Engineer: The target is a putative acyltransferase from Bacilli: MEDYLERGQVFALFDQDGTAELIGVYVLLKTRPGTMELVNLAIREEFRRKGYGKRLIKDALTRSKQAGIRTLEVGTANSSLGPLELYLKCGFRMTHLDLDFFRRHYPEPIFENEVECRDMVRLKHDL

The starting design is a 64-residue minibinder: MSEREKRLEKFVRGLIARAPDEKAEQQIVELIKNNPIDFFKQGLTEEEMVEVANEVIEERKAER

Modelled complex:
Amino acid sequence: MEDYLERGQVFALFDQDGTAELIGVYVLLKTRPGTMELVNLAIREEFRRKGYGKRLIKDALTRSKQAGIRTLEVGTANSSLGPLELYLKCGFRMTHLDLDFFRRHYPEPIFENEVECRDMVRLKHDL
Amino acid sequence: MSEREKRLEKFVRGLIARAPDEKAEQQIVELIKNNPIDFFKQGLTEEEMVEVANEVIEERKAER
């Protein structure tokens, strides 16, 4: 947590056609030399399923490459099939599972569509 | 404040800082309420993030 907050950059996308509506946000964390992690990607409900998730991921890839980063990493829950599909379509490759990640970090079990949110699926994209 | 509370405040303040106006501040609060963002925040809950966000927003109003 402390490393995240010290090295994290928050990015926001706004709709420029009119009133500057917030579309979504994401955070980039520098985790080690040459590597960043994409975290906390969120899209406002009104803008979901319109390709903005892919746009934010591509923005994160571009920013990381421009900053000289060689690898962008991401994690998603084993129960979050939509995000997993999205990352794979954006060129990320699965690397490993961090088993029991959510049980170690949250006091109560979390469920998504009747599937326990238990493991973190780790992925990477070479830049 | 505990270390956890300091991290929570810093994260939420970073989010609110991206808002160019009060409308965008409220849109960030809505985003927190309507997203499972806490899955990636190691025990941060929607309720506590919203509470801190509202406090930060009130601070920003007082400073204007």

How does it sit?

Analyst: Every structure and outcome here is a prediction, with no binding measurements behind it. The binder's second helix lays Leu31 against target Val25, Ala42, Ile43 and Arg44, while its Gln27 hydrogen bonds to target Glu21 and the Leu22 backbone. The first helix reaches target Leu5, Val10 and Ala12, and the third meets target Tyr106.

Engineer: The first trial edits the binder with Phe11Pro and Arg18Trp. What happens?

Analyst: Phe11 rests against target Asn40, while Arg18 touches target Val10 and Ala12 and hydrogen bonds to the Val10 backbone. The modelled interaction gets weaker, and no reliable pose emerges. Proline may disrupt the first helix, though the two edits cannot be separated.

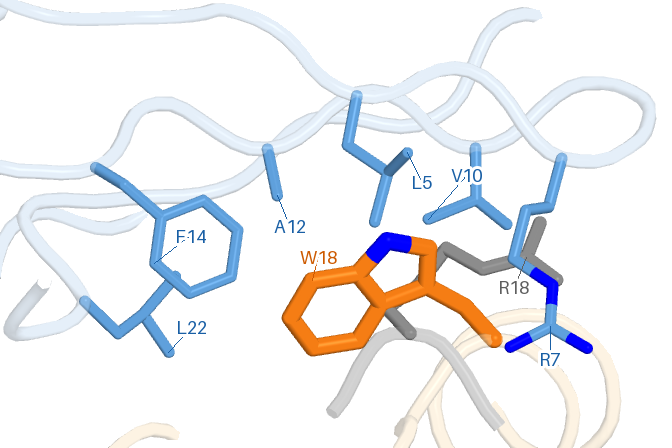
Arg18Trp, with the old side chain gray, the new one orange, and target residues including Val10, Ala12 and Phe14 blue. Each close-up shows one of several predicted models, with close polar atoms joined by dashes; only those that persist from model to model count as bonds in the text.

Engineer: Back on the starting design, what about Pro20Trp and Ile28Val?

Analyst: Pro20, in a loop, leans on target Phe14, and Ile28 grazes target Leu22. This pair weakens the modelled interaction. The new contacts are uncertain, but proline's rigidity may help shape the turn between the first two helices.

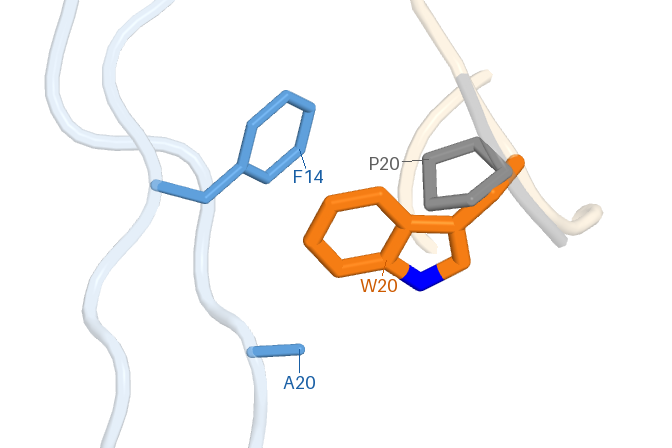
Pro20Trp beside target Phe14 and Ala20.

Engineer: And Glu3Ile with Gln27Asn?

Analyst: Glu3 sits near the like charge of target Glu2. Gln27 hydrogen bonds to target Glu21 and Leu22 and touches Arg44. The modelled interaction comes out weaker, with no dependable placement. Asparagine may be too short to keep those bonds, outweighing any relief from repulsion.

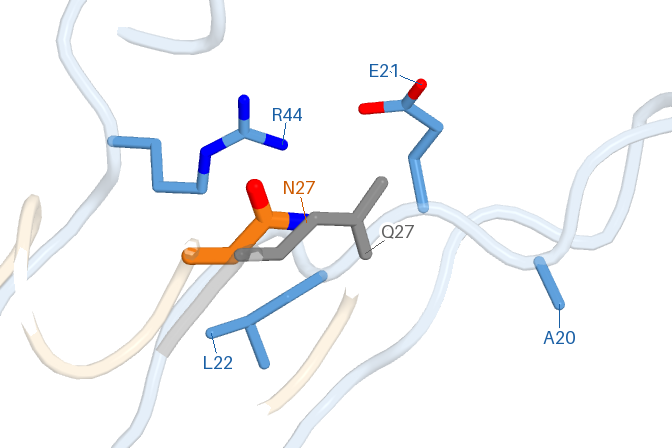
Gln27Asn with target Glu21, Leu22 and Arg44.

Engineer: What do Arg7Ala and Asn35Met do?

Analyst: Arg7 lies against target Glu2 and Leu5. Asn35, in a loop, touches target Ala42 and hydrogen bonds to Arg48. The result is a weaker modelled interaction and an uncertain pose. Alanine offers less packing surface, and methionine probably cannot replace the amide's hydrogen bond.

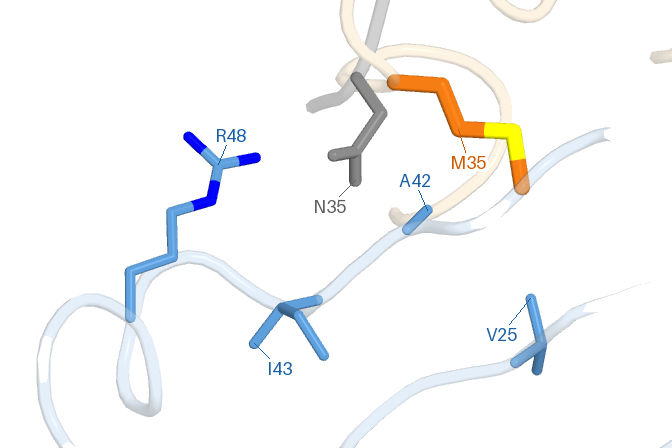
Asn35Met near target Ala42, Ile43 and Arg48.

Engineer: How about Asn34Tyr and Lys41Trp?

Analyst: Asn34 bonds through its backbone to target Arg48, and Lys41 only brushes target Tyr106. The modelled interaction weakens. Two large rings may be hard to accommodate, but without a trustworthy pose the contacts offer no explanation.

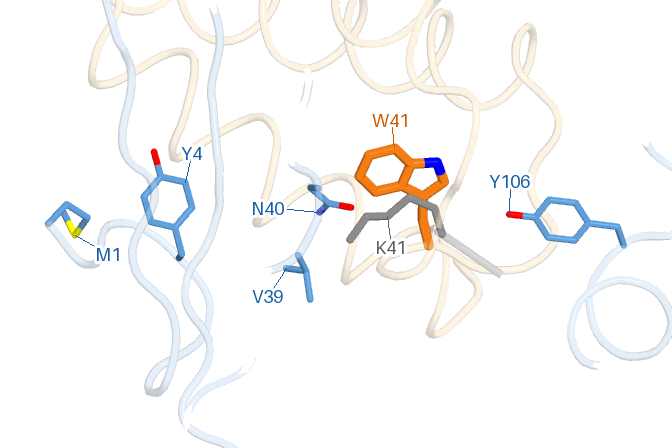
Lys41Trp with target Val39, Asn40 and Tyr106.

Engineer: What follows from Gly14Tyr and Phe40Gln?

Analyst: Gly14 scarcely reaches target Val10, and the Phe40 backbone hydrogen bonds to target Tyr106. These edits leave the modelled interaction weaker and the binder's placement unclear. Tyrosine might crowd a spot where glycine takes almost no room.

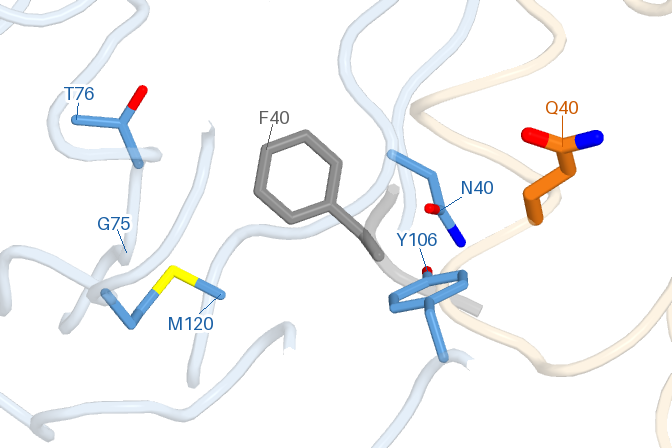
Phe40Gln, overlaid on the earlier pose, near target Asn40, Tyr106 and Met120.

Engineer: And the neighbouring edits Phe39Leu and Phe40Val?

Analyst: Both sit in the third helix by target Tyr106, which Phe39 skims and Phe40 holds by that backbone bond. The modelled interaction gets weaker, with no settled pose. Valine's branching suits helices poorly, and Phe39 may support the binder's own fold.

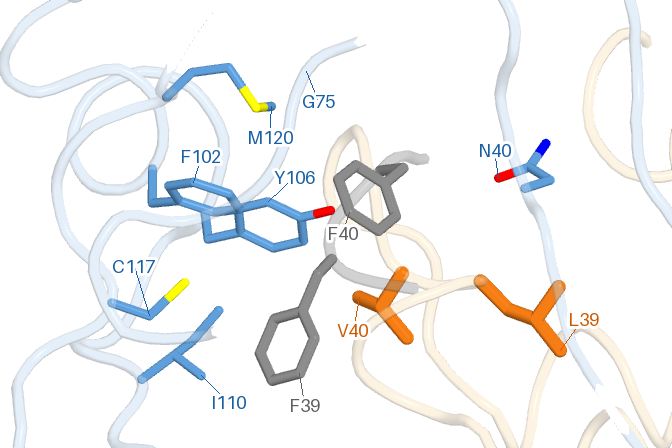
Phe39Leu and Phe40Val, overlaid on the earlier pose, near target Phe102, Tyr106 and Ile110.

Engineer: What about Pro20Leu with Ile37Tyr?

Analyst: Pro20 touches target Phe14, while Ile37 has no consistent target partner. A weaker modelled interaction results, and the new contacts are unresolved. Both replacements of Pro20 fit the idea that this loop prefers proline, though each comes with another edit.

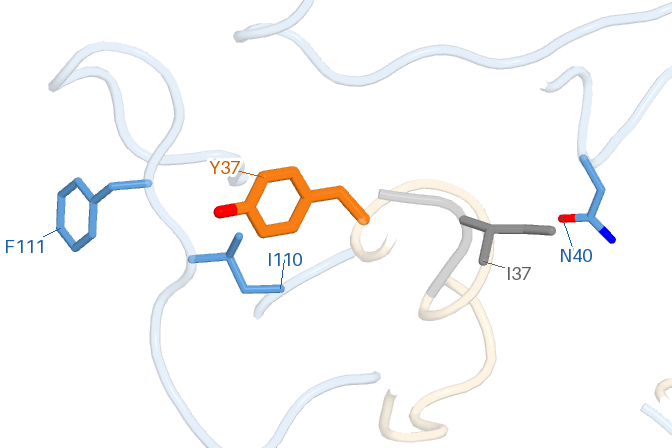
Ile37Tyr, overlaid on the earlier pose, near target Asn40, Ile110 and Phe111.

Engineer: How do Arg7Thr and Asn35Tyr fare?

Analyst: Arg7 meets target Glu2 and Leu5, and Asn35 meets target Ala42 and Arg48. The modelled interaction is weaker, without a reliable pose. Like methionine, tyrosine may fit badly where a small amide makes a hydrogen bond, although losing Arg7 could also explain both trials.

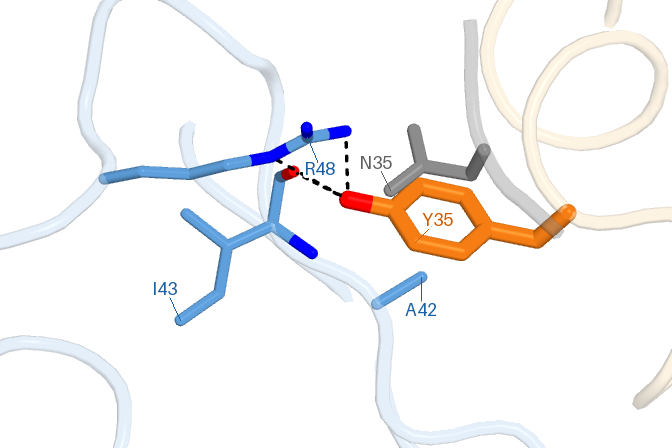
Asn35Tyr beside target Ala42, Ile43 and Arg48.

Engineer: What about Lys10Trp with Phe40Ala?

Analyst: Lys10 just grazes target Glu6, and Phe40 has its backbone bond to target Tyr106. The modelled interaction gets far stronger, making this the best design so far. Trp10 lies against target Gly8, Val27 and Leu29. Ala40 keeps the bond and nestles against target Phe102 and Tyr106. Binder Asp38 and Gln42 gain hydrogen bonds to target Asn40 and Val39 respectively, while binder Arg7 loses target Leu5.

Alanine, smaller than glutamine or valine and comfortable in a helix, may let the third helix settle closer. Tryptophan's added packing could matter too, so neither edit earns sole credit.

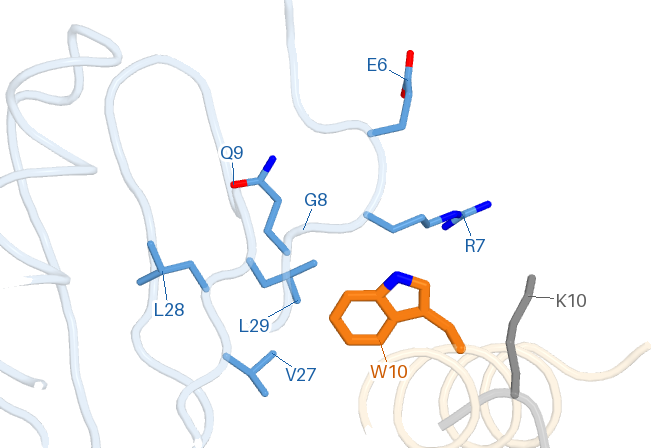
Lys10Trp with target Glu6, Gly8, Val27 and Leu29.

Engineer: Carrying both forward, what do Leu15Ser and Gly43Tyr do?

Analyst: In this design Leu15 contacts target Val10 and Val25, and the Gly43 backbone bonds to target Tyr106. The modelled interaction becomes far weaker, and the pose is no longer dependable. Serine probably gives up hydrophobic packing, and tyrosine may strain a loop shape that glycine allows.

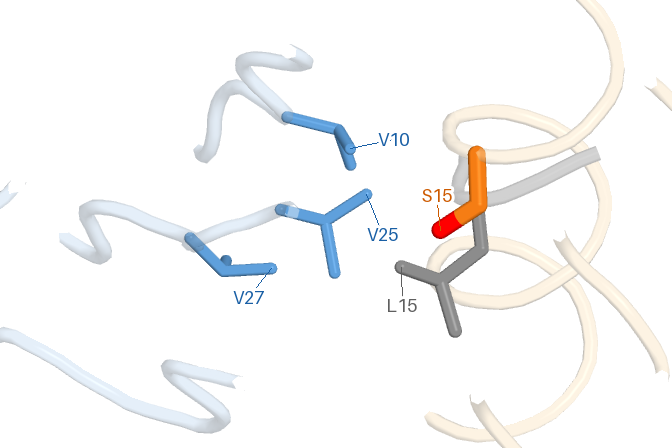
Leu15Ser near target Val10, Val25 and Val27.

Engineer: And Ile37Arg with Ala40Met?

Analyst: Ile37 now rests on target Glu112 and Cys117, and Ala40 on target Phe102 and Tyr106. This pair makes the modelled interaction much weaker. Arg37 forms a salt bridge with target Glu112 and bonds to the Phe111 backbone, but loses Cys117. Met40 trades target Phe102 for Ile110, and the hydrogen bonds from binder Asp38 and Gln42 disappear. The longer side chains plausibly displace the third helix, costing more than a salt bridge returns.

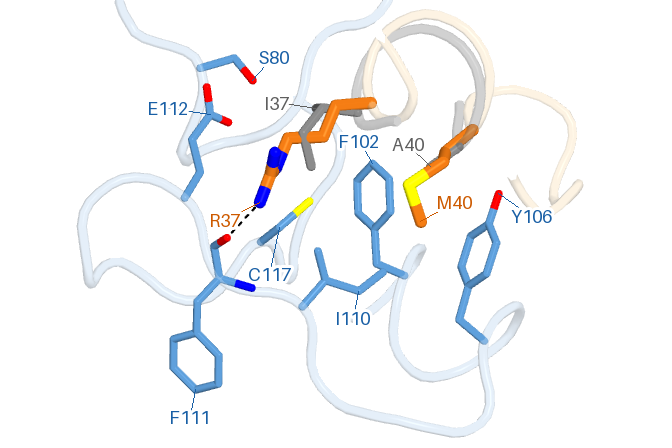
Ile37Arg and Ala40Met with target Phe102, Tyr106, Ile110 and Glu112.

Engineer: What comes of Asp38Met and Lys41Ile?

Analyst: The Asp38 backbone bonds to target Asn40. Lys41 bonds to the backbone of target Gly75 and touches Met120. The modelled interaction weakens. Met38 adds packing with target Leu41, Ile41 adds target Phe102, and binder Gln42 shifts its bond from target Val39 to Asn40. Isoleucine cannot keep the Gly75 bond, however, so the extra hydrophobic contact may not repay the polar groups removed.

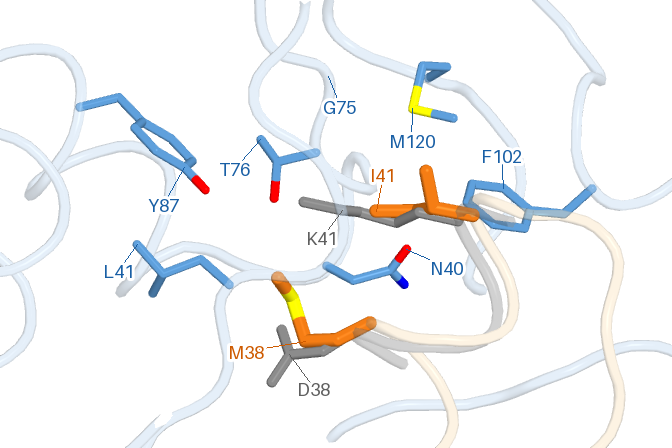
Asp38Met and Lys41Ile with target Asn40, Leu41, Gly75, Phe102 and Met120.

Engineer: How about Arg18Val and Asp38Glu?

Analyst: Arg18 touches target Val10 and Ala12, and Asp38 has that backbone bond to target Asn40. The modelled interaction strengthens, and both edits join the best design so far. Val18 keeps both contacts. Glu38 keeps its bond, adds others to target Asn40 and the Leu41 backbone, and packs against both residues. Binder Lys23, Asn34 and Gln42 gain hydrogen bonds, although the first helix loses contact with target Val25 and Val27.

Glutamate may help by combining reach with hydrogen bond acceptors, where aspartate is shorter and methionine nonpolar, but Val18 could also contribute.

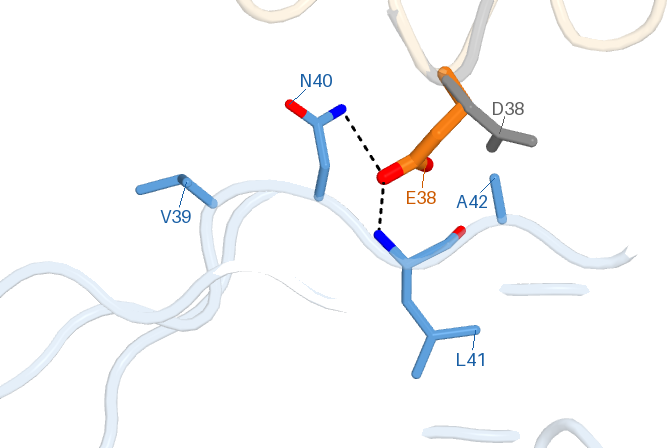
Asp38Glu beside target Val39, Asn40, Leu41 and Ala42.

Engineer: From there, what do Gly14Ser and Glu30Gln do?

Analyst: Gly14 makes only glancing contact with target Val10, as does Glu30 with target Arg44. The modelled interaction turns weaker. Ser14 now touches Val10, and Gln30 has no lasting partner. Binder Glu38 swaps a bond to the target Asn40 side chain for one to its backbone. These small shifts explain little, though losing a negative charge near Arg44 may count.

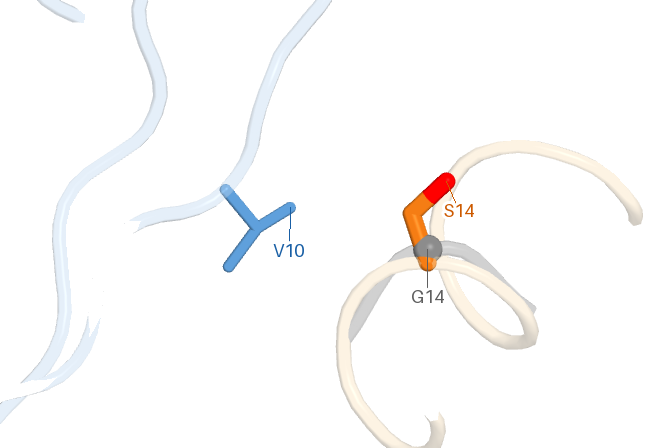
Gly14Ser next to target Val10.

Engineer: And Trp10Arg with Asn34Gln?

Analyst: Trp10 by now lies against target Glu6, and the Asn34 backbone bonds to target Arg48. The modelled interaction gets stronger, so this becomes the best design so far. Arg10 keeps the Glu6 contact and adds a salt bridge. Gln34 keeps the Arg48 bond, touches target Glu45 and bonds to its backbone. Binder Asn35 gains a bond to target Ile43 and binder Lys41 reaches target Phe102, while binder Phe11 leaves target Asn40.

Arginine may engage Glu6 better than the shorter lysine or uncharged tryptophan, and glutamine's extra length probably brings Glu45 within reach. Their separate shares are unknown.

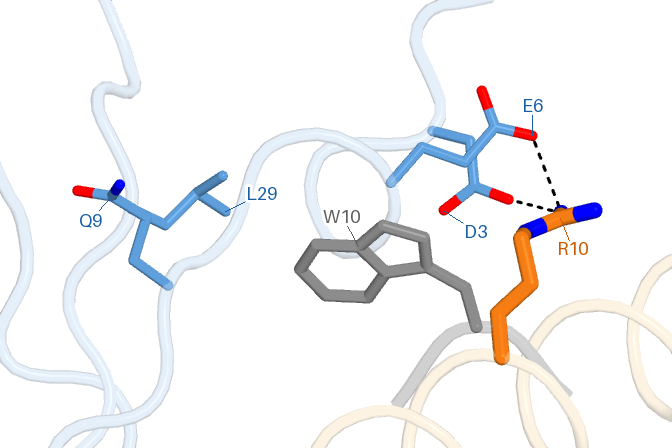
Trp10Arg with target Asp3, Glu6, Gln9 and Leu29.

Engineer: With those kept, what about Leu31Lys and Leu44Gly?

Analyst: Leu31 sits against target Val25, Ala42, Ile43 and Arg44, and the Leu44 backbone bonds to target Tyr106. The modelled interaction is far weaker, with no trustworthy pose. Lysine would put a charge on a largely hydrophobic patch beside an arginine, and glycine may loosen the loop. Neither edit is kept.

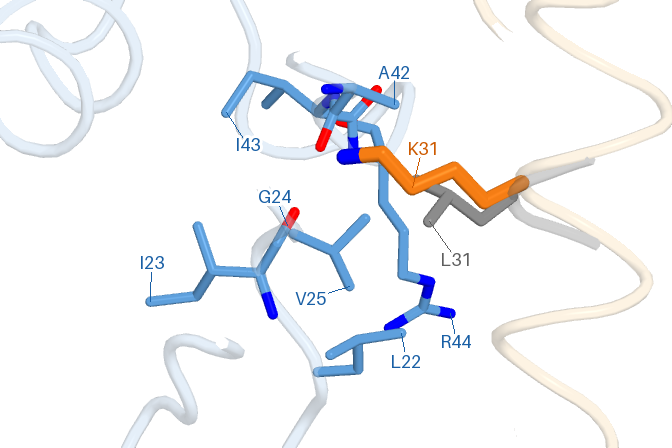
Leu31Lys, overlaid on the earlier pose, near target Val25, Ala42, Ile43 and Arg44.

Engineer: Which design is best overall?

Analyst: The one carrying Lys10Arg, Arg18Val, Asn34Gln, Asp38Glu and Phe40Ala relative to the start. Its modelled interaction is far stronger, and its interface is predicted with confidence. Its sequence is: MSEREKRLERFVRGLIAVAPDEKAEQQIVELIKQNPIEFAKQGLTEEEMVEVANEVIEERKAER

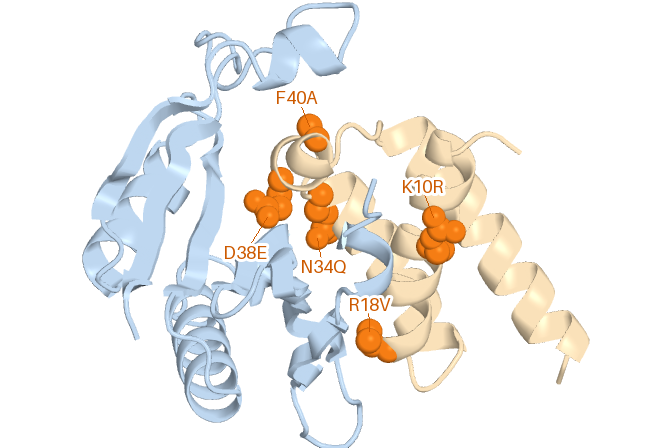
The final complex, with the target pale blue, the binder pale orange and side chains that differ from the start as orange spheres.

Engineer: So what does this target want from a binder?

Analyst: Since the edits come in pairs, preferences at single positions are inferences. The predictions favor a close-fitting third helix, with small Ala40 against target Phe102 and Tyr106, Glu38 bonding to target Asn40 and Leu41, Lys41 reaching target Gly75, and hydrophobic Ile37 by target Cys117.

Across the target's strands, they favor nonpolar side chains at binder Leu15, Val18, Pro20 and Leu31. Around these, they favor amides at binder Gln27, Gln34 and Asn35 that can bond to the target's backbone, and a positive Arg10 facing target Glu6.

They disfavor designs that put polar or charged residues at binder positions 15, 31 or 37, bulk at 40, or proline within the first helix, as well as those that replace the binder's Gly14, Pro20 or Gly43.